Side-chain swaps in an antibody Fv against a DUF3077 protein

The target was a DUF3077 domain-containing protein from a Candidatus Competibacteraceae bacterium, possibly a single domain of it.

Target sequence: MTDHSNSNPGRKPVAEMPLPPTQEPGCGDLHQARITLEHELGLAQHASRSAVDILQQALYLMQQIESGNKPTKLLSTVADHIRSALALLDNEVTRD

Starting Fv, numbered sequentially along each chain: VH: EVQLQQSGPELVKPGASVKMSCKASGYTLTVQEIHWVKQKPGQGLEWIGYIVILPGFAKYNEKFKGKATLTSDKSSSTAYMELSSLTSEDSAVYYCARLHKYNYWGQGTLVTVSA VL: DIVMTQSPATLSVTPGDRVSLSCRASQSVSNNLHWYRQKSHESPRLLIKYASALESGIPSRFSGSGSGSDFTLSINSVEPEDVGVYYCQNDYSNPYTFGSGTKLEIK

Predicted complex (target, then binder):
């Protein structure tokens, strides 16, 4: 299955997927794989932290609106916070 | 093509304020962090903070709270930084930059504070 | 704030030399350490991200190593266009901080 959308990638059950070809990894191949994994983990951790910070501000704004401390016209700002957090987590806007 | 275009140089007097701009190319950058970095002539780099243009969400280095104010205009895809109560210590080049996955720096805005 | 200490402050070399630039963090930054080069009158340019990942378009003579608090940028054969100031930077926590820089010169 070739699916070029990655907003919610579906995957076959593991039992149905063909096994990857056996390869003979060298020390350099394992080193590069580790570097790549560390890089990808760093990016994911940052995106998660940023999204949480943005969503916490959105929640704060919503609570202030509900309590009457801030005007309801700020609901559009709350929506923009949510959109920004979703974009960070979706990875579509960060793709090269 | 330049993805972050900064406003031109500023010559300002002590005690005044200055506001500079960083125009982002396209919607993708409006939902990304736009960072601001200070570099005094012949010196190193200091991180000021970042803003996400779409919501106007900003985080600051505590050292720059009260000095720098980050704002945005989502309709023009532009981030702004305002520096207040200028002194000679504020004379620097100010960069806007995208960090993390894609790394792009604006060309810098020179601010000169002179009596 | 995490203090990033770079050494040496200035490094004068001959083209073809192998050089190593040191960056030490005052506390662990895990692998959240990045290397930039700034040429005269230019914006900084990312070379190495997450301690060891080479940025696209950067020559393979550049490499990075280390983790935690001690990091090294290596250039295995310096070329004249490598002149500039090299900065390490952490994004482990707020505030992000840069090292003081190592100026690389050609003798």
């Amino acid at each position: 299955m070739t699916d070029h959308s990655n907003s919610n990638p579906g995957r076959k059950p593991v039992a149905e997927m063909p096994l990857p070809p056996t390869q003979e990894p060298g020390c350099g191949d394992l080193h590069q794989a580790r570097i790549t994994l560390e890089h990808e983990l760093g990016l994911a951790q940052h995106a998660s932290r940023s999204a949480v910070d943005i969503l916490q501000q959105a929640l704060y704004l919503m609570q202030q609106i509900e309590s009457g401390n801030k005007p309801t016209k700020l609901l559009s700002t709350v929506a923009d916070h949510i959109r920004s957090a979703l974009a960070l987590l979706d990875n579509e806007v960060t793709r090269d | 093509e330049v993805q972050l275009q900064q406003s031109g140089p500023e010559l300002v007097k002590p005690g005044a304020s200055v506001k500079m701009s960083c125009k982002a190319s396209g919607y993708t950058l409006t939902v990304q962090e736009i960072h601001w970095v200070k570099q005094k002539p012949g010196q190193g780099l200091e991180w000021i903070g970042y803003i996400v243009i779409l919501p106007g969400f900003a985080k600051y280095n505590e050292k720059f709270k009260g000095k720098a104010t980050l704002t945005s205009d989502k309709s023009s895809s532009t981030a702004y930084m305002e520096l207040s109560s200028l002194t000679s210590e504020d004379s620097a080049v100010y960069y806007c930059a995208r960090l993390h996955k894609y790394n792009y720096w604006g060309q810098g805005t020179l601010v000169t504070v002179s009596a | 704030d995490i203090v990033m200490t770079q050494s040496p402050a200035t490094l004068s070399v001959t083209p073809g030399d192998r050089v190593s630039l040191s960056c030490r963090a005052s506390q662990s930054v895990s692998n959240n350490l990045h290397w930039y080069r700034q040429k005269s009158h230019e914006s900084p340019r990312l070379l190495i991200k997450y301690a060891s990942a080479l940025e696209s378009g950067i020559p393979s003579r550049f490499s990075g190593s280390g983790s935690g608090s001690d990091f090294t940028l290596s250039i295995n054969s310096v070329e004249p266009e490598d002149v500039g100031v090299y900065y390490c930077q952490n994004d482990y926590s707020n505030p992000y901080t840069f090292g003081s820089g190592t100026k690389l010169e050609i003798k």

All structures and outcomes here were computed, and none came from a binding measurement.

The first candidate carried VH Y102R, in CDR-H3. The tyrosine had rested against target T94 and D96 and hydrogen-bonded to the D96 backbone. The candidate was predicted to bind more tightly than the starting design and became the current lead. The arginine kept only the packing against D96, while VL Y50 gained a hydrogen bond to the backbone of target G42. A positive charge might suit the target's acidic C-terminus, but no salt bridge appeared, and the contacts did not clearly explain the gain.

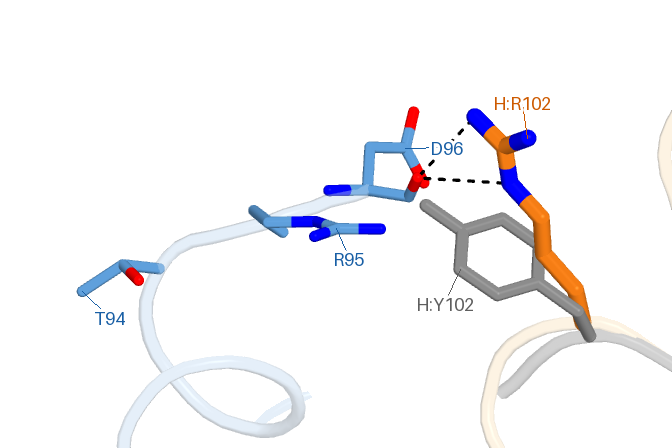
VH Y102R beside target T94, R95 and D96, with the old side chain in gray, the new one in orange and the target's residues in blue. Throughout, dashed lines are the polar contacts of just the one model drawn; the discussion ignores those that don't recur across predictions.

Next door, VH K101L replaced a lysine that lay against target L43, N91 and E92 and hydrogen-bonded to the N91 backbone. Predicted binding was much weaker, and the lead stood. The complex could no longer be modelled with confidence. Lysine offers a greasy stem and a charged, hydrogen-bonding tip. Leucine offers only hydrocarbon, which probably served poorly among these largely polar neighbours.

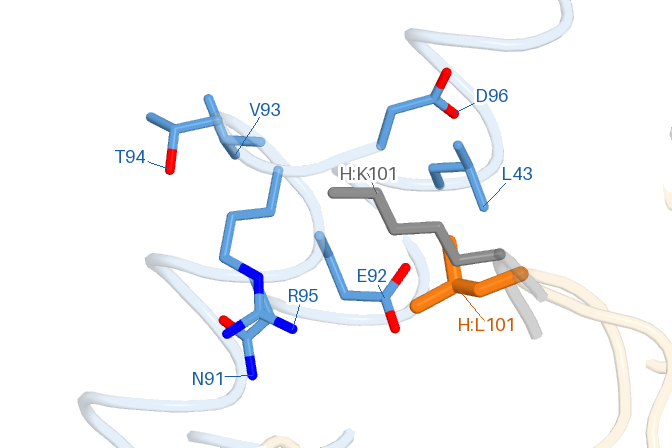
VH K101L, overlaid on the earlier pose, with target L43 and N91 through D96.

In CDR-H2, VH F57H altered a phenylalanine nestled among target D53, I54, Q57 and H81. This swap was predicted to diminish binding sharply and was dropped. No reliable placement on the target emerged. Histidine is also a flat ring, but smaller and more polar, so the site likely depended on a broad nonpolar face to cover I54 and its neighbours.

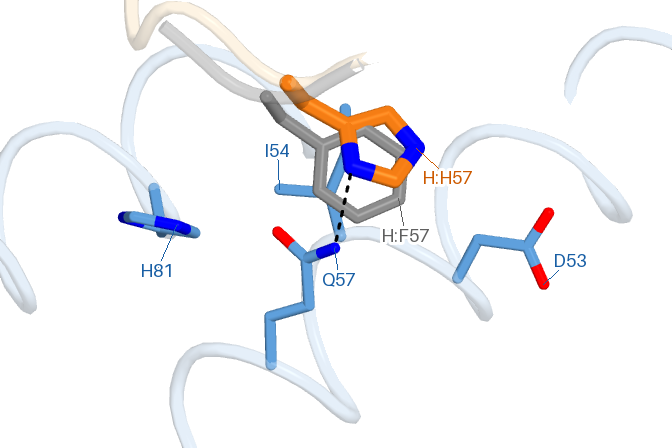
VH F57H among target D53, I54, Q57 and H81.

VH E33L changed a CDR-H1 glutamate that hydrogen-bonded to target H46 and S50 and also leaned on H46. The candidate was predicted to bind far more weakly, so the glutamate stayed. Its binding geometry was left uncertain. Leucine has similar bulk but cannot accept hydrogen bonds, and it would presumably have left both target side chains without their partner.

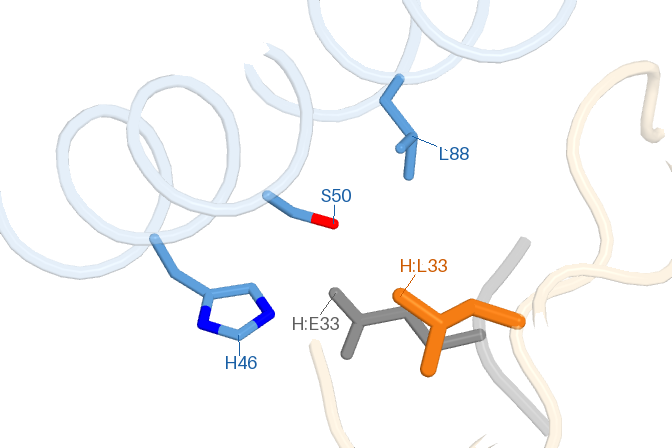
VH E33L, overlaid on the earlier pose, near target H46, S50 and L88.

On the other chain, VL A53F enlarged a CDR-L2 alanine whose only contact was target H39. The swap was predicted to boost binding, and this candidate, which also carried VH Y102R, became the current lead. The phenylalanine kept H39 and reached target I35 and T36 as well. These residues line one face of a helix, and the ring probably covered surface that a methyl group had left exposed.

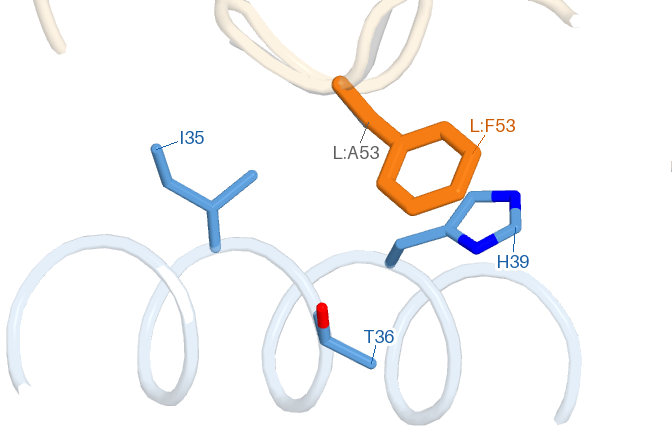
VL A53F with target I35, T36 and H39.

VH P55Y exchanged a CDR-H2 proline seated against target D80, H81 and S84. Predicted binding was far weaker than for the current lead, which was retained. The tyrosine lay on R83 and S84 instead. The VL D91 backbone gained a hydrogen bond to target R49, but VH V31, E33 and L54 lost their packing on target S84, H46 and D80, respectively. Proline is compact and restricts the backbone, so a large ring may have spoiled both the loop's shape and its close fit.

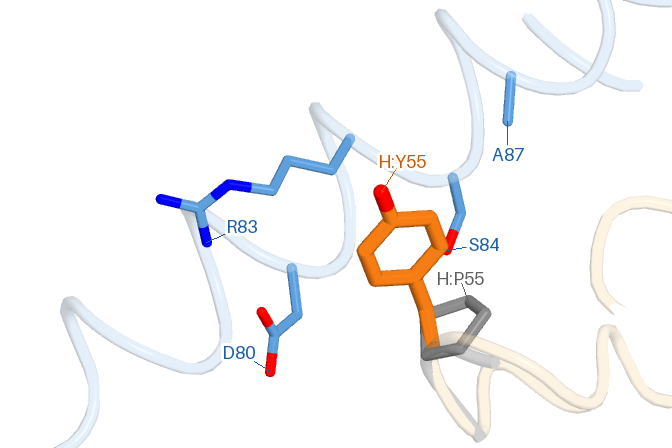
VH P55Y, with the old binder overlaid on the new pose, near target D80, R83, S84 and A87.

In CDR-L1, VL N31S shortened an asparagine that only grazed target E38. Predicted binding was essentially unchanged, and the swap was not kept. Serine brushed E38 just as lightly, and VH K101 picked up a contact with target D96. At the rim of the interface, one small polar residue apparently served as well as another.

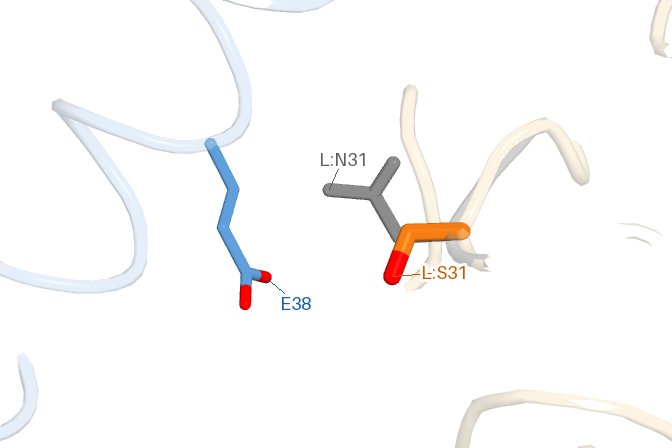
VL N31S next to target E38.

VH E33L was then tried again, now with VL F53 present. In this lead, too, the glutamate hydrogen-bonded to target H46 and S50 and rested on H46. Once more the swap was predicted to diminish binding greatly, and it was set aside. This time a pose was obtained, in which leucine hardly reached S50. Nearby contacts reshuffled: VH V31 moved from target S84 to L88, VH L54 traded packing on R83 for a backbone hydrogen bond to S84, VH P55 left S84, and VH K59 packed against D53. The new contacts evidently could not make up for the glutamate's hydrogen bonds.

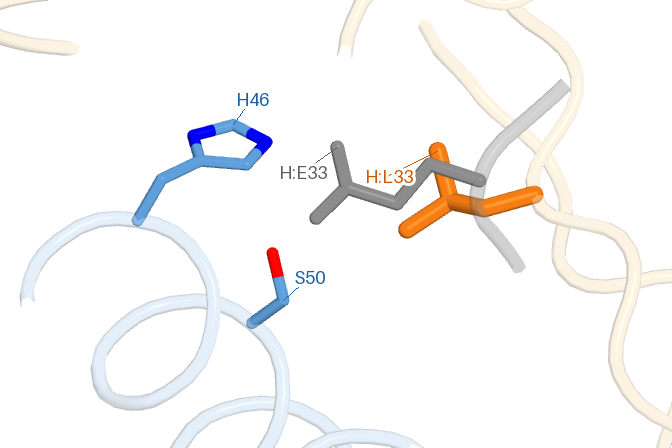
VH E33L beside target H46 and S50.

VL Y96F removed the hydroxyl from a CDR-L3 tyrosine at the fringe of target H46. The candidate was predicted to bind about as tightly as the current lead and did not replace it. Phenylalanine made no lasting target contact, the pose shifted, and VH V31 came away from target S84. The hydroxyl seemed to contribute little.

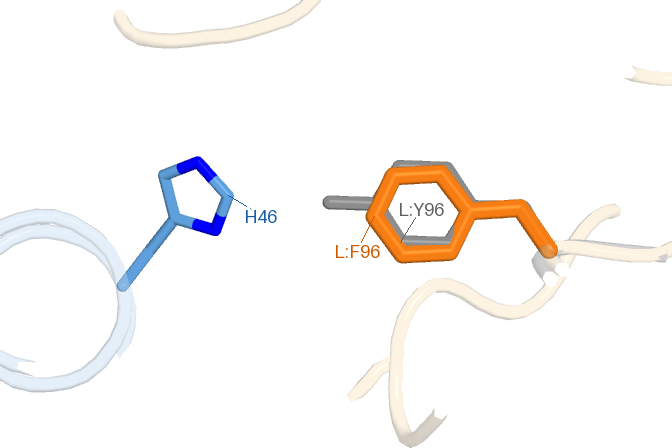
VL Y96F, with the old binder overlaid on the new pose, near target H46.

VH Q32H swapped a CDR-H1 glutamine in faint contact with target A87 and L88. There was no appreciable change in predicted binding, and the lead remained. Histidine skimmed target D96 instead. Neither side chain engaged the target firmly, which probably explained the tolerance, even directly beside the sensitive VH E33.

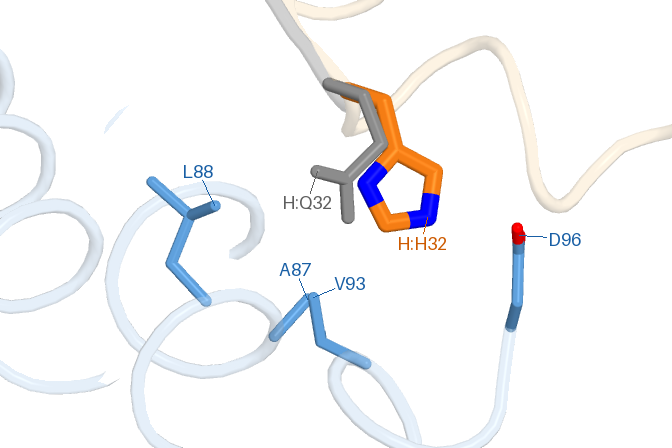
VH Q32H with target A87, L88, V93 and D96.

VH R102Q revisited the CDR-H3 arginine, which by now had no persistent target contact in the current lead. Predicted binding stayed about level, and arginine was carried forward. Glutamine likewise found no stable partner. Since a neutral residue did as well, the earlier gain from VH Y102R may have owed more to removing tyrosine than to adding a charge.

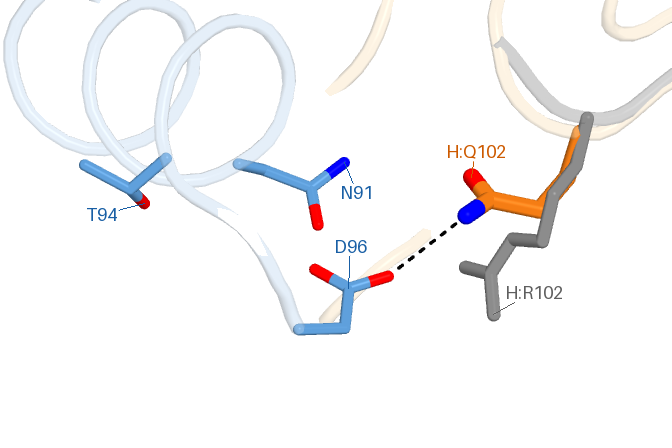
VH R102Q near target N91, T94 and D96.

VH P55K put lysine in place of the proline that sat on target D80, H81 and S84. This candidate was predicted to bind much more weakly and was discarded. It yielded no trustworthy model of the complex. Although D80 offered an opposite charge nearby, lysine fared poorly, as tyrosine had, suggesting that the position needed proline's compactness or rigidity.

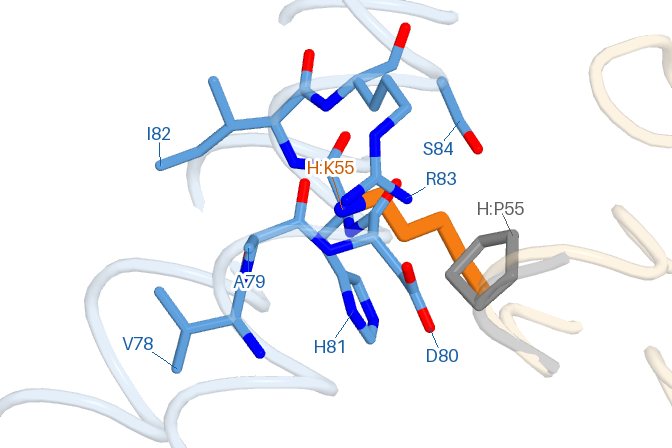
VH P55K, overlaid on the earlier pose, along target V78 through S84.

VL F53L substituted leucine for the ring spanning target I35, T36 and H39. Predicted binding was much weaker, so phenylalanine was kept. Leucine held I35 and H39 but missed T36. In addition, VL S52 lost touch with target I35, and VL Y50 lost its hydrogen bond to the target G42 backbone. Hydrophobicity alone seemed insufficient. With both alanine and leucine ranking below it, phenylalanine probably supplied the reach and flat shape that seated this loop.

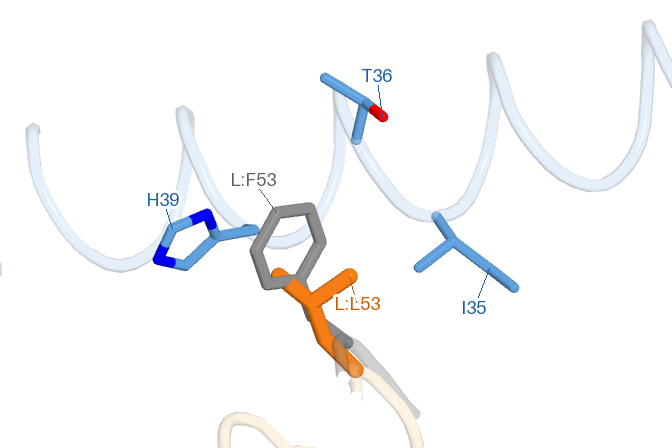
VL F53L against target I35, T36 and H39.

VH L54D introduced a negative charge at a CDR-H2 leucine lying on target D80 and R83. The swap was predicted to diminish binding and was not adopted. Aspartate did form a salt bridge with R83, along with a backbone hydrogen bond to S84, but the pose moved. VH K101 and the VH R102 backbone engaged target D96, VH V31 slid from target S84 to L88, and VL Y50 lost target L43. An exposed salt bridge often gains little because both charges must shed water, and here the lost packing and the nearby negative D80 may have outweighed it.

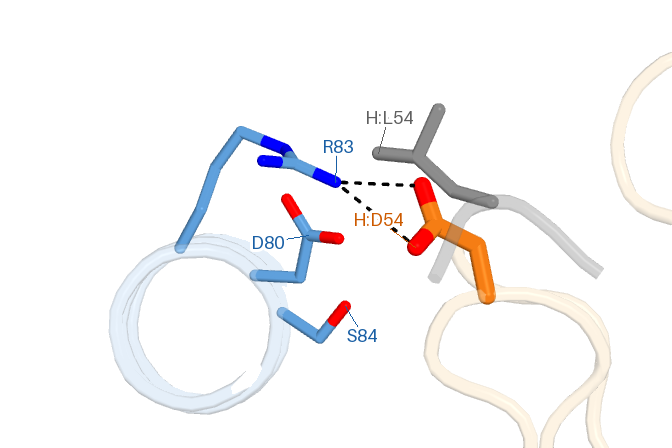
VH L54D with target D80, R83 and S84.

VH E33A cut back to a methyl group the glutamate that bonded to target H46 and S50. Predicted binding was far weaker, leaving the current lead in place. The Fv could not be confidently positioned. Because small alanine and bulky leucine both did badly, the missing carboxylate was a likelier cause than crowding.

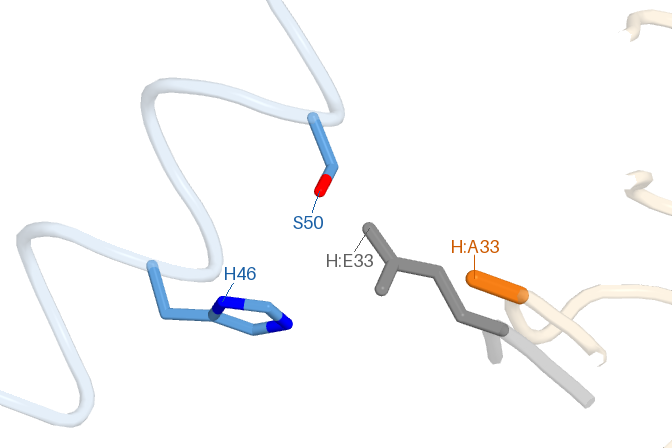
VH E33A near target H46 and S50.

The best design overall carried VH Y102R+VL A53F. It was predicted to bind much more tightly than the starting Fv, with a confidently modelled interface.

Final sequence: VH: EVQLQQSGPELVKPGASVKMSCKASGYTLTVQEIHWVKQKPGQGLEWIGYIVILPGFAKYNEKFKGKATLTSDKSSSTAYMELSSLTSEDSAVYYCARLHKRNYWGQGTLVTVSA VL: DIVMTQSPATLSVTPGDRVSLSCRASQSVSNNLHWYRQKSHESPRLLIKYASFLESGIPSRFSGSGSGSDFTLSINSVEPEDVGVYYCQNDYSNPYTFGSGTKLEIK

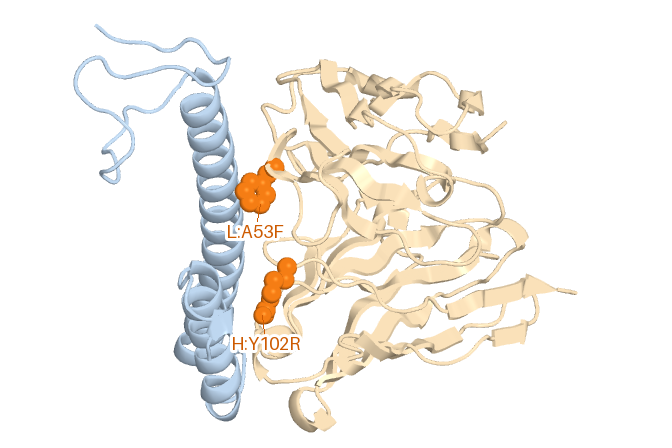
The whole final complex, with the target in pale blue, the binder in pale orange and the side chains that differ from the start as orange spheres.

Against this mostly helical site, the predictions favored a carboxylate at VH 33 for target H46 and S50, and a lysine at VH 101 reaching target L43 and the N91 backbone. They favored phenylalanine at VH 57, over target D53, I54, Q57 and H81, and at VL 53, over target I35, T36 and H39. Along target D80 to S84, they preferred nonpolar leucine at VH 54 and compact proline at VH 55. The final model also included salt bridges from VH K59 and K74 to target D53 and D80, and contacts from VH H100 to target H46 and from VL Y50 to target H39, G42 and L43, though these positions were never varied.

VH 32, VL 31 and VL 96 tolerated the swaps tried, and VH 102 accepted arginine or glutamine, with arginine preferred to tyrosine. The predictions argued against replacing the polar anchors with hydrocarbon, shrinking either key phenylalanine, putting a long or bulky residue at VH 55, or giving up the packing at VH 54 for a salt bridge.